User: The target is a PqqD family protein from Chloroflexota.

Target sequence: MAEKRAAKRPYPAPGYHVEELDGEILLFNMSSQKILHTNQTGALVWKLCNGERTAEEIARLLQAAYPDAAAQIGAEVPLILDSFAAEGALAWR

Starting antibody Fv, numbered sequentially along each chain: VH: QVQLVQSGAEVKKPGASVKVSCKASGYNVTLSSIHWVRQAPGQGLEWMGETEFYNGRTTYNEKFKGKATMTRDTSTSTAYMELSSLRSEDTAVYYCTILRLFIDALAYWGQGTLVTVSS VL: DIVMTQTPLSLSVTPGQPASISCRSSQSLYSSIMGYYLEWYLQKPGQSPKLLIYKASNRASGVPDRFSGSGSGTDFTLKISRVEAEDVGVYYCFQSFKRLGTFGQGTKLEIK

Here is the predicted structure of the unmutated complex.
Amino acid sequence: MAEKRAAKRPYPAPGYHVEELDGEILLFNMSSQKILHTNQTGALVWKLCNGERTAEEIARLLQAAYPDAAAQIGAEVPLILDSFAAEGALAWR
Amino acid sequence: QVQLVQSGAEVKKPGASVKVSCKASGYNVTLSSIHWVRQAPGQGLEWMGETEFYNGRTTYNEKFKGKATMTRDTSTSTAYMELSSLRSEDTAVYYCTILRLFIDALAYWGQGTLVTVSS
Amino acid sequence: DIVMTQTPLSLSVTPGQPASISCRSSQSLYSSIMGYYLEWYLQKPGQSPKLLIYKASNRASGVPDRFSGSGSGTDFTLKISRVEAEDVGVYYCFQSFKRLGTFGQGTKLEIK
Repeated sequence: MAEKRAAKRPYPAPGYHVEELDGEILLFNMSSQKILHTNQTGALVWKLCNGERTAEEIARLLQAAYPDAAAQIGAEVPLILDSFAAEGALAWR
Repeated sequence: QVQLVQSGAEVKKPGASVKVSCKASGYNVTLSSIHWVRQAPGQGLEWMGETEFYNGRTTYNEKFKGKATMTRDTSTSTAYMELSSLRSEDTAVYYCTILRLFIDALAYWGQGTLVTVSS
Repeated sequence: DIVMTQTPLSLSVTPGQPASISCRSSQSLYSSIMGYYLEWYLQKPGQSPKLLIYKASNRASGVPDRFSGSGSGTDFTLKISRVEAEDVGVYYCFQSFKRLGTFGQGTKLEIK
């Protein structure tokens, strides 16, 4: 799993945008009308998924910015990316 | 070591206002939020609102709209909460707390500021 | 608004015995992206609240393993496997699903 994605870089699936409505942070797709609930952390991870960074590079960037959360970042970033991908919000290249 | 240091206790007359400060250190709050929580004497915790630090965007509990004004100063990493038109029922301890990104919970709390409103 | 209901509102426990606190939300706190937006806090006498459990079941750093959280959907439980004297205080659940967060009423735990 991790080795299979070692060189791949997540990027947004077409049509998804981050929106905030009534205090909820959402990923919304106008074409499919799909709505995914997230939060400040999920939105931050999403914005780093621009096709230029591997999952490990994303985690290392965030660990450098938030060193006291390094263990949580290492555990959570791959899970968040997999969850977005499972919902069809991310692809890999 | 993360610290939230709040301004000291205040005694006010009804009708006055009060501004409580909360200075953060040891945590990069830029992409996170500062939350305010009230606790009246002998009562439970009551969430009042949050301010996103980098943009100043605030979401208020409806109960406190028009009563509380929450702001921040990015240059000093300090959040502020002002209560206007004070009444005796505003007597409470007011806490500031930081949302810790990635665990997504209120992990760091200030020491609390007692505001007493007495006639 | 999401309403959080705790039961019981108080309990008195002999040291060494288990304790269990329930929290029910008026709507689901689940995100397929982020998991459960349910937290537990302890406020010991004279102290600020402290985080115990985040995302329904994860212990915060430094929290003893006698504390555990569980639940799903709208029903959540905090358990203390063996209550100790230092566990005295008021326990709160909190939802962060919406940015308009909500505490439960609190559960006061006392030692008999």

Model: All structures and outcomes here are computed predictions, not measurements.

User: Would you keep or drop heavy-chain Asp104Leu + light-chain Met34Phe + Phe97Met?

Model: Drop it; predicted binding suffers greatly. In the starting template, Asp104 hydrogen-bonds to target Asn39 and Thr41, Met34 packs against both, and Phe97 holds target His37. The mutant cannot be placed reliably, and no single mutation can be blamed.

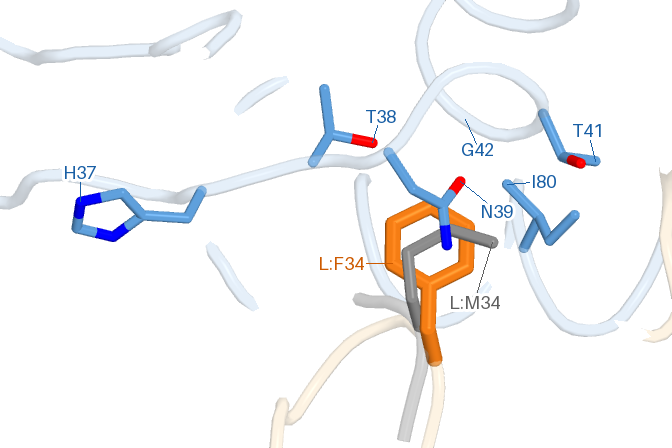
Light-chain Met34Phe, with the old side chain gray, the new orange, and target residues including Asn39, Thr41 and Ile80 blue. In every panel, a dashed line is a polar contact in that particular model; the discussion ignores those that don't recur across predictions.

User: What's the verdict on heavy-chain Ser33Tyr + Glu52Gln?

Model: Indifferent: no real change in predicted binding. Tyr33 packs against target Gln40 where serine made a hydrogen bond. Gln52 removes a like charge near target Glu20, while heavy-chain Arg57 moves its salt bridge from there to target Asp22. These exchanges may cancel out, and the template stays.

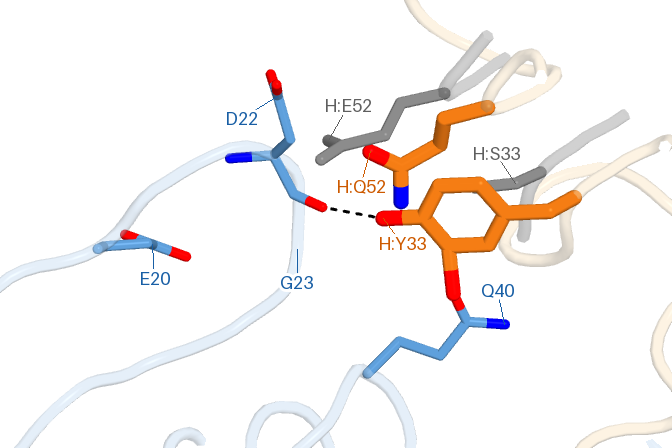
Heavy-chain Ser33Tyr + Glu52Gln with target Glu20, Asp22 and Gln40.

User: Can heavy-chain Arg100Ile + Asp104Ile out-bind the template?

Model: No, it is predicted to fall far short, with no dependable pose. Isoleucine side chains cannot reproduce the hydrogen bonds from Arg100 to the target's Asp68 backbone or from Asp104 to target Asn39 and Thr41, which may explain it.

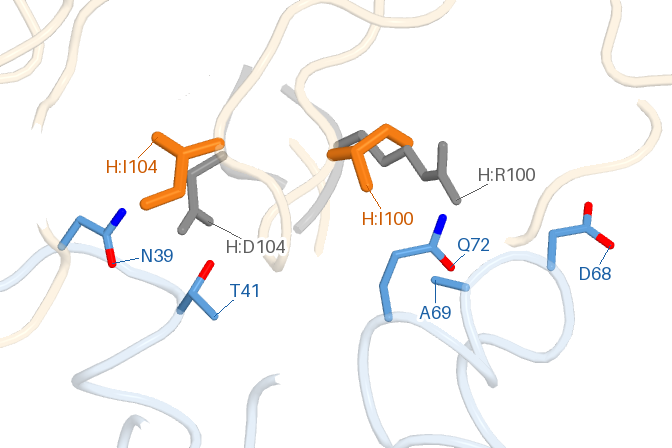
Heavy-chain Arg100Ile + Asp104Ile with target Asn39, Thr41 and Asp68.

User: Will the target be bound less tightly after heavy-chain Tyr27Trp + Leu31Tyr + Phe102Leu?

Model: Yes, less tightly, by prediction. Phe102 fills a largely hydrophobic target pocket of Thr41, Leu44, Val45, Leu62 and Ile73; leucine packs against only Thr41 and Ile73. Poorer filling probably contributes, though position 27 also loses target Asp68, and position 31 loses target Leu44.

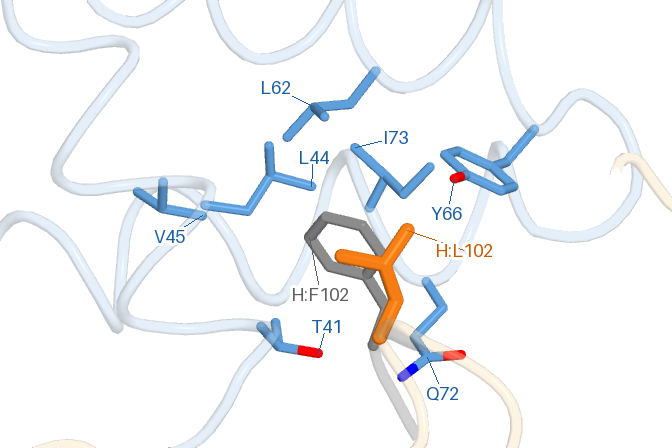
Heavy-chain Phe102Leu with target Thr41, Leu44, Val45, Leu62 and Ile73.

User: Categorise heavy-chain Tyr27Glu + light-chain Tyr54Phe + Arg99Gln: affinity-enhancing, reducing or neutral?

Model: Affinity-neutral in the model, so the template stands. Gln99 gives up arginine's salt bridge to target Glu20, and Glu27 brings a like charge near target Asp68. New packing, including Phe54 against target Gln72, may compensate.

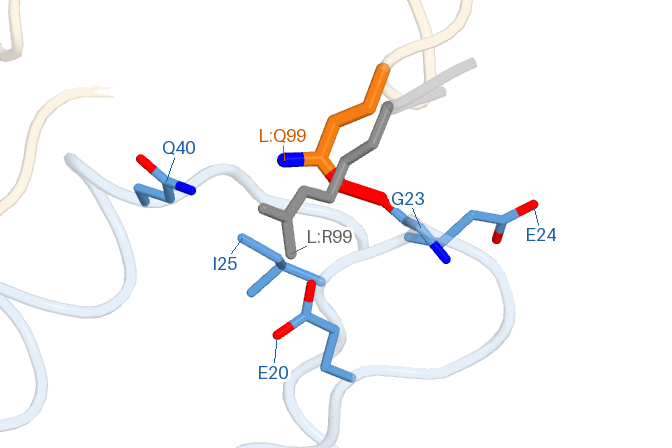
Light-chain Arg99Gln with target Glu20 and Gly23.

User: Keep or drop heavy-chain Tyr27Arg + Phe102Asn?

Model: Drop it; modelled binding suffers badly, and no trustworthy pose emerges. Small, polar asparagine is probably a poor substitute in the hydrophobic pocket, although the Tyr27 ring that rests on target Tyr66 and Asp68 is gone too.

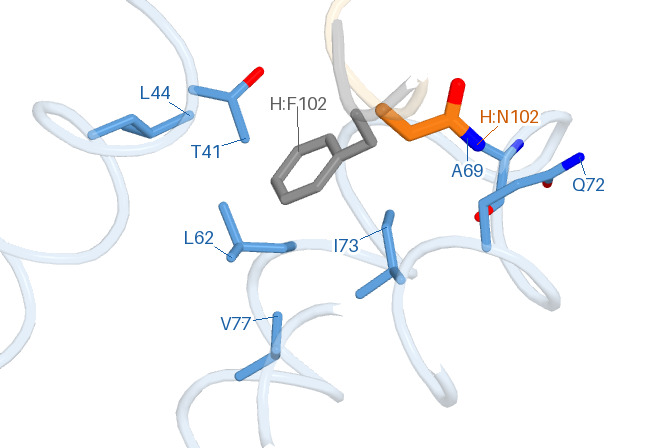
Heavy-chain Phe102Asn overlaid on the template's pose, with target Leu44, Leu62 and Ile73.

User: What's the verdict on heavy-chain Leu99Lys + light-chain Tyr54Thr + Arg99Pro?

Model: Favorable: stronger predicted binding, making this the template. Lys99 and Thr54 have no stable target contact, where their predecessors had only glancing ones. Pro99 packs against target Gly23 and Glu24 but forfeits the salt bridge to target Glu20. The contacts don't explain the gain.

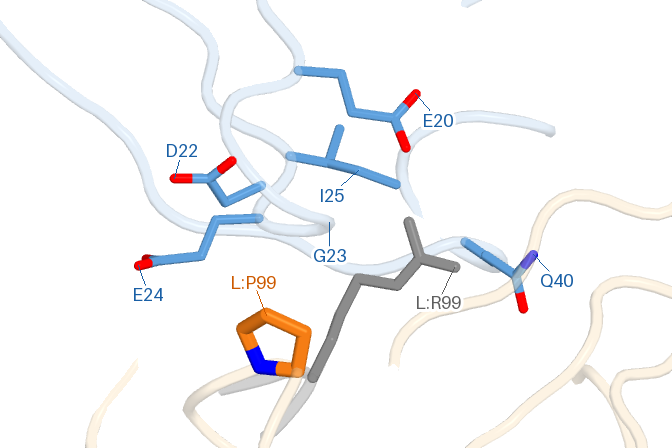
Light-chain Arg99Pro with target Glu20, Gly23 and Glu24.

User: Can heavy-chain Asp104Gly + light-chain Tyr37Phe out-bind this template?

Model: No, it falls far short in the prediction and finds no reliable placement. Phenylalanine retains the ring that lies against target His37 and Asn39, whereas glycine deletes the side chain bonding to target Asn39 and Thr41. Losing Asp104 is therefore the likelier cause.

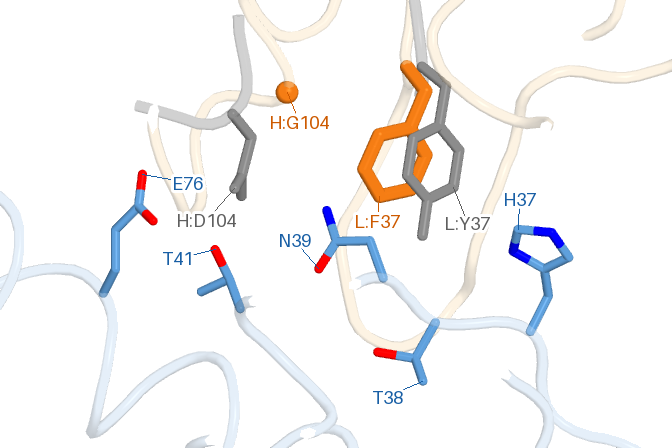
Heavy-chain Asp104Gly + light-chain Tyr37Phe overlaid on the template's pose, with target His37, Asn39 and Thr41.

User: Will binding be looser after light-chain Ser32His + Tyr37Leu?

Model: No, it is predicted to be tighter, and this mutant becomes the template. Ser32 hydrogen-bonds to target Glu87; histidine instead packs against target Leu36 and Glu87 and bonds to the target's His37 backbone, as light-chain Ile33 now does too. That grip plausibly outweighs Leu37's fading contact with target His37 and Asn39.

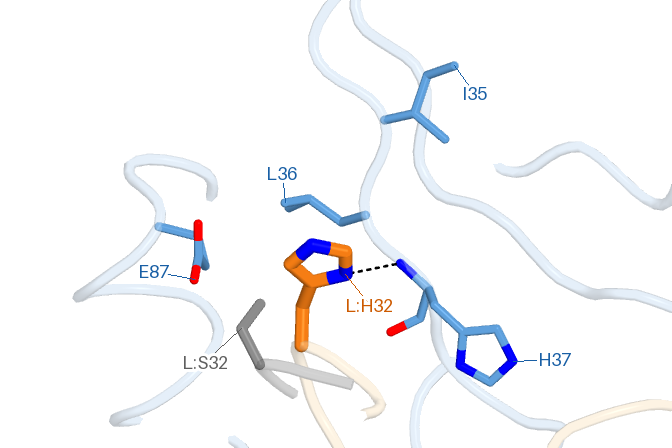
Light-chain Ser32His with target Leu36, His37 and Glu87.

User: How would you categorise heavy-chain Arg100His + Phe102Tyr + light-chain Phe97Gln?

Model: Strongly affinity-reducing, as modelled. His100 trades a salt bridge with target Asp68 for a hydrogen bond, and Gln97 lets go of target His37. Tyr102 bonds to target Glu76 but loses target Val45, and its hydroxyl may suit the pocket poorly. Any of these could contribute.

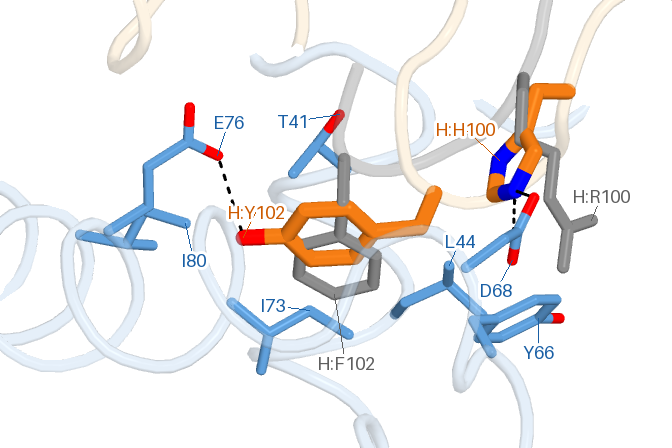
Heavy-chain Arg100His + Phe102Tyr with target Tyr66, Asp68, Ile73 and Glu76.

User: Would you keep heavy-chain Leu101Tyr + Phe102Val + light-chain Ser31Lys?

Model: Drop it; expected binding falls sharply. In the template, Leu101 touches target Gln40, Phe102 fills the pocket and Ser31 bonds to target His37. Valine may be too short and lysine too long, but there is no credible pose to check.

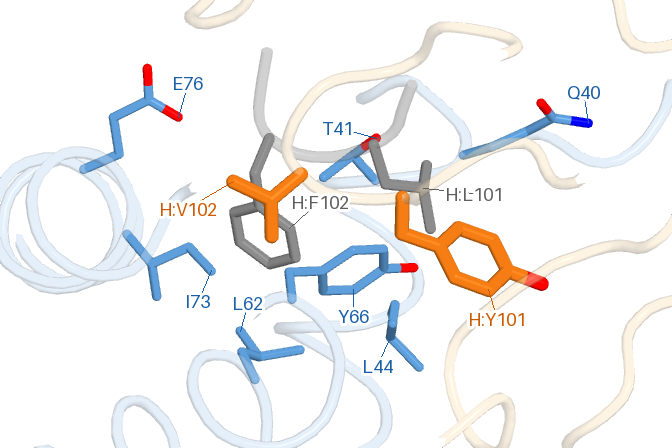
Heavy-chain Leu101Tyr + Phe102Val with target Gln40, Leu44, Leu62 and Ile73.

User: What's the verdict on heavy-chain Ile103Asn + light-chain Pro99Ser?

Model: Indifferent: computed binding hardly shifts, so neither is carried forward. Position 103 only grazes the target either way. Ser99 exchanges proline's packing against target Glu24 for a backbone hydrogen bond with target Gly23. Both positions appear tolerant.

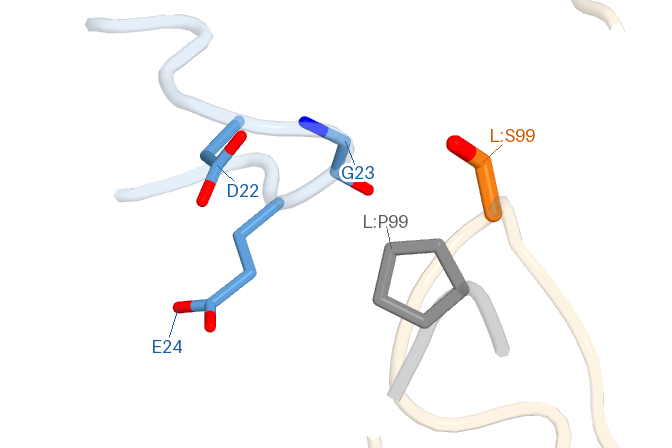
Light-chain Pro99Ser with target Asp22, Gly23 and Glu24.

User: Can heavy-chain Leu101Asn + light-chain Phe97Val out-bind the template?

Model: No, it is predicted to trail by a wide margin. Position 101 moves from target Gln40 to Leu44 and Tyr66. Val97 loses both packing and a backbone hydrogen bond to target His37, and light-chain Ser31 also loses contacts there. A loosened hold on that histidine is a plausible cause.

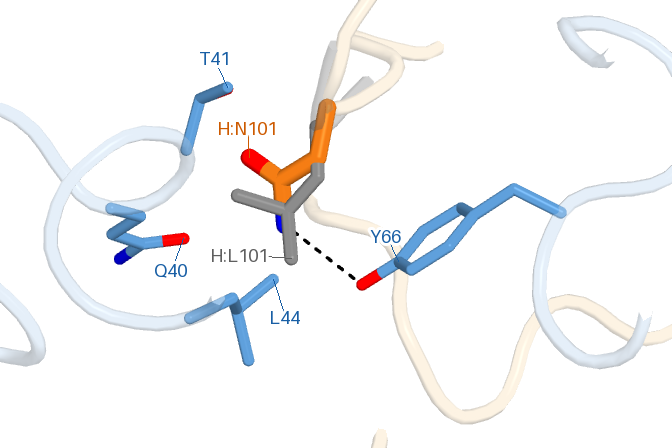
Heavy-chain Leu101Asn with target Gln40, Leu44 and Tyr66.

User: Will the target be held less tightly after light-chain Leu37Pro + Asn58His?

Model: Yes, much less tightly in the model. His58 loses asparagine's hydrogen bond to target Glu76. Leu37 has little contact to lose, but proline restricts the backbone and might distort the loop carrying light-chain residues 31 to 34.

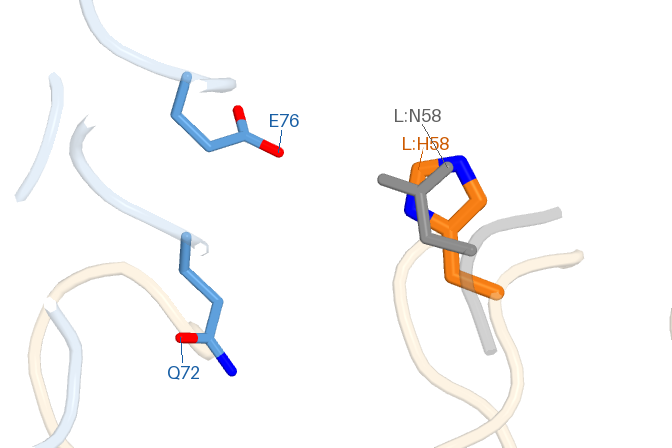
Light-chain Asn58His with target Gln72 and Glu76.

User: Which category fits light-chain His32Gln + Pro99Arg?

Model: Affinity-enhancing, by prediction, so it becomes the template. Gln32 retains the packing against target Leu36 and Glu87 and one of two bonds to the target's His37 backbone. The restored Arg99 regains its salt bridge to target Glu20 and backbone bond to target Gly23. A positive charge should suit this acidic stretch, though neither mutation is tested alone.

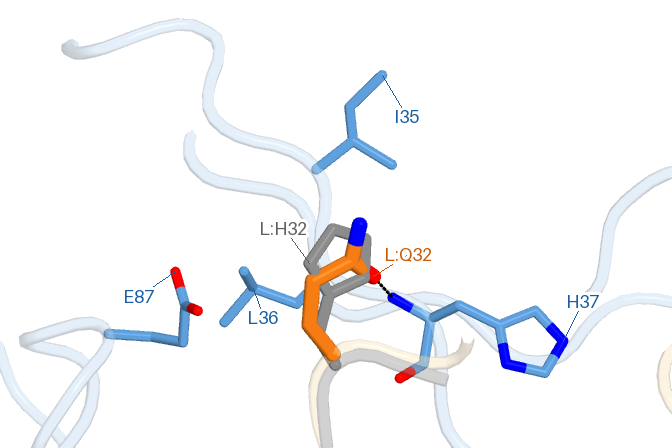
Light-chain His32Gln with target Leu36, His37 and Glu87.

User: Keep or drop light-chain Met34Thr + Phe97Ile?

Model: Drop it; predicted binding is far weaker. The long Met34 spans target Thr38, Asn39, Thr41 and Ile80, of which threonine reaches only Asn39. Ile97 loses the ring's contacts with target Glu24 and His37. Both replacements seem to lack the necessary reach.

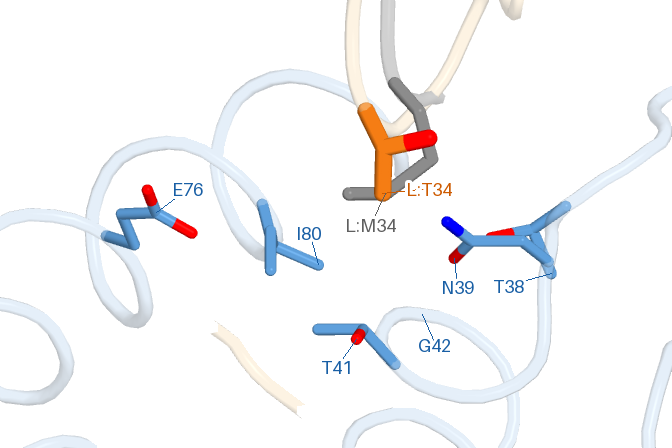
Light-chain Met34Thr with target Thr38, Asn39, Thr41 and Ile80.

User: What's the verdict on heavy-chain Glu52Thr + Phe102Met?

Model: Unfavorable: much weaker modelled binding. Met102 stays in the pocket, losing target Val45 and gaining target Tyr66; a flexible chain may fill it less well than a ring. Position 52 has little contact either way, but light-chain Arg99 loses its salt bridge, so the cause is uncertain.

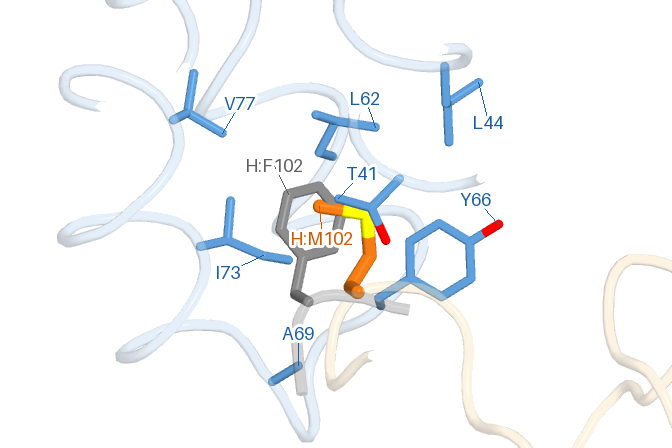
Heavy-chain Phe102Met with target Thr41, Leu62, Tyr66 and Ile73.

User: Can heavy-chain Tyr27Ile + light-chain Ile33Phe out-bind the template?

Model: No, it is expected to fall far short. Position 27 only skims target Asp68 before and after. Phe33 touches more of the target, adding Leu27, Leu36 and Glu87, yet backbone-mediated bonds from light-chain positions 32, 33 and 97 to target His37 disappear. The larger ring may push these partners out of alignment.

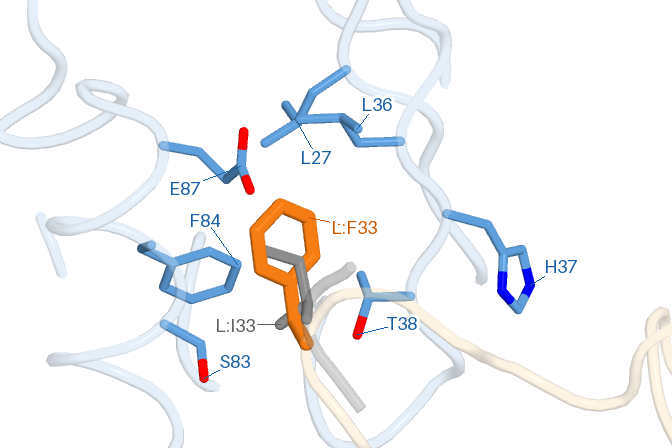
Light-chain Ile33Phe with target Leu36, His37, Phe84 and Glu87.

User: Which design is best overall?

Model: The template produced by light-chain His32Gln + Pro99Arg, which has a confidently modelled interface and is predicted to bind far better than the start. Its net mutations are heavy-chain Leu99Lys + light-chain Ser32Gln + Tyr37Leu + Tyr54Thr.

Final sequence: VH: QVQLVQSGAEVKKPGASVKVSCKASGYNVTLSSIHWVRQAPGQGLEWMGETEFYNGRTTYNEKFKGKATMTRDTSTSTAYMELSSLRSEDTAVYYCTIKRLFIDALAYWGQGTLVTVSS VL: DIVMTQTPLSLSVTPGQPASISCRSSQSLYSQIMGYLLEWYLQKPGQSPKLLITKASNRASGVPDRFSGSGSGTDFTLKISRVEAEDVGVYYCFQSFKRLGTFGQGTKLEIK

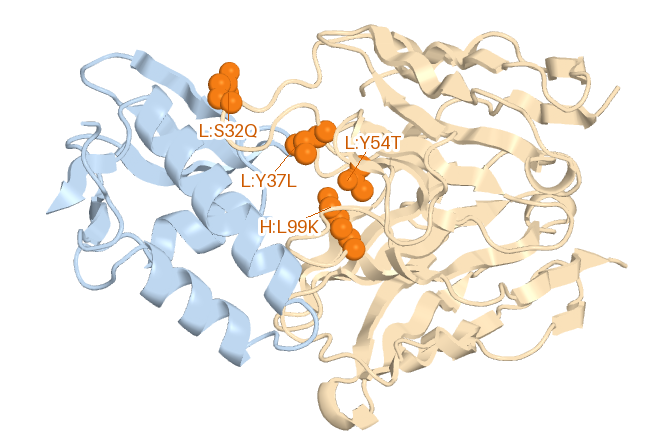
The final complex, with the target pale blue, the binder pale orange and side chains that differ from the start as orange spheres.

User: What does this target want from a binder?

Model: Mutations always come in groups here, so individual roles are inferred. On the heavy chain, the predictions favor phenylalanine at 102 in the pocket around target Val45, Leu62 and Ile73, and aspartate at 104 to hydrogen-bond with target Asn39 and Thr41.

On the light chain, they favor surrounding target His37 with a small polar Ser31, a longer polar Gln32, a moderately sized hydrophobic Ile33 and an aromatic Phe97, while Met34 stretches to target Ile80.

Positive side chains complement the target's acids: heavy-chain Arg57 and light-chain Arg99 meet target Glu20, heavy-chain Arg100 meets target Asp68, and light-chain Lys55 and Lys98 meet target Glu76 and Asp22. Light-chain position 99 nevertheless tolerates alternatives.

The predictions disfavor non-aromatic or more polar residues at heavy-chain 102 and removal of the acid at 104. In the light chain, they argue against losing the ring at 97, shortening 34, placing proline at 37, or enlarging 33, where extra packing comes with lost backbone hydrogen bonds.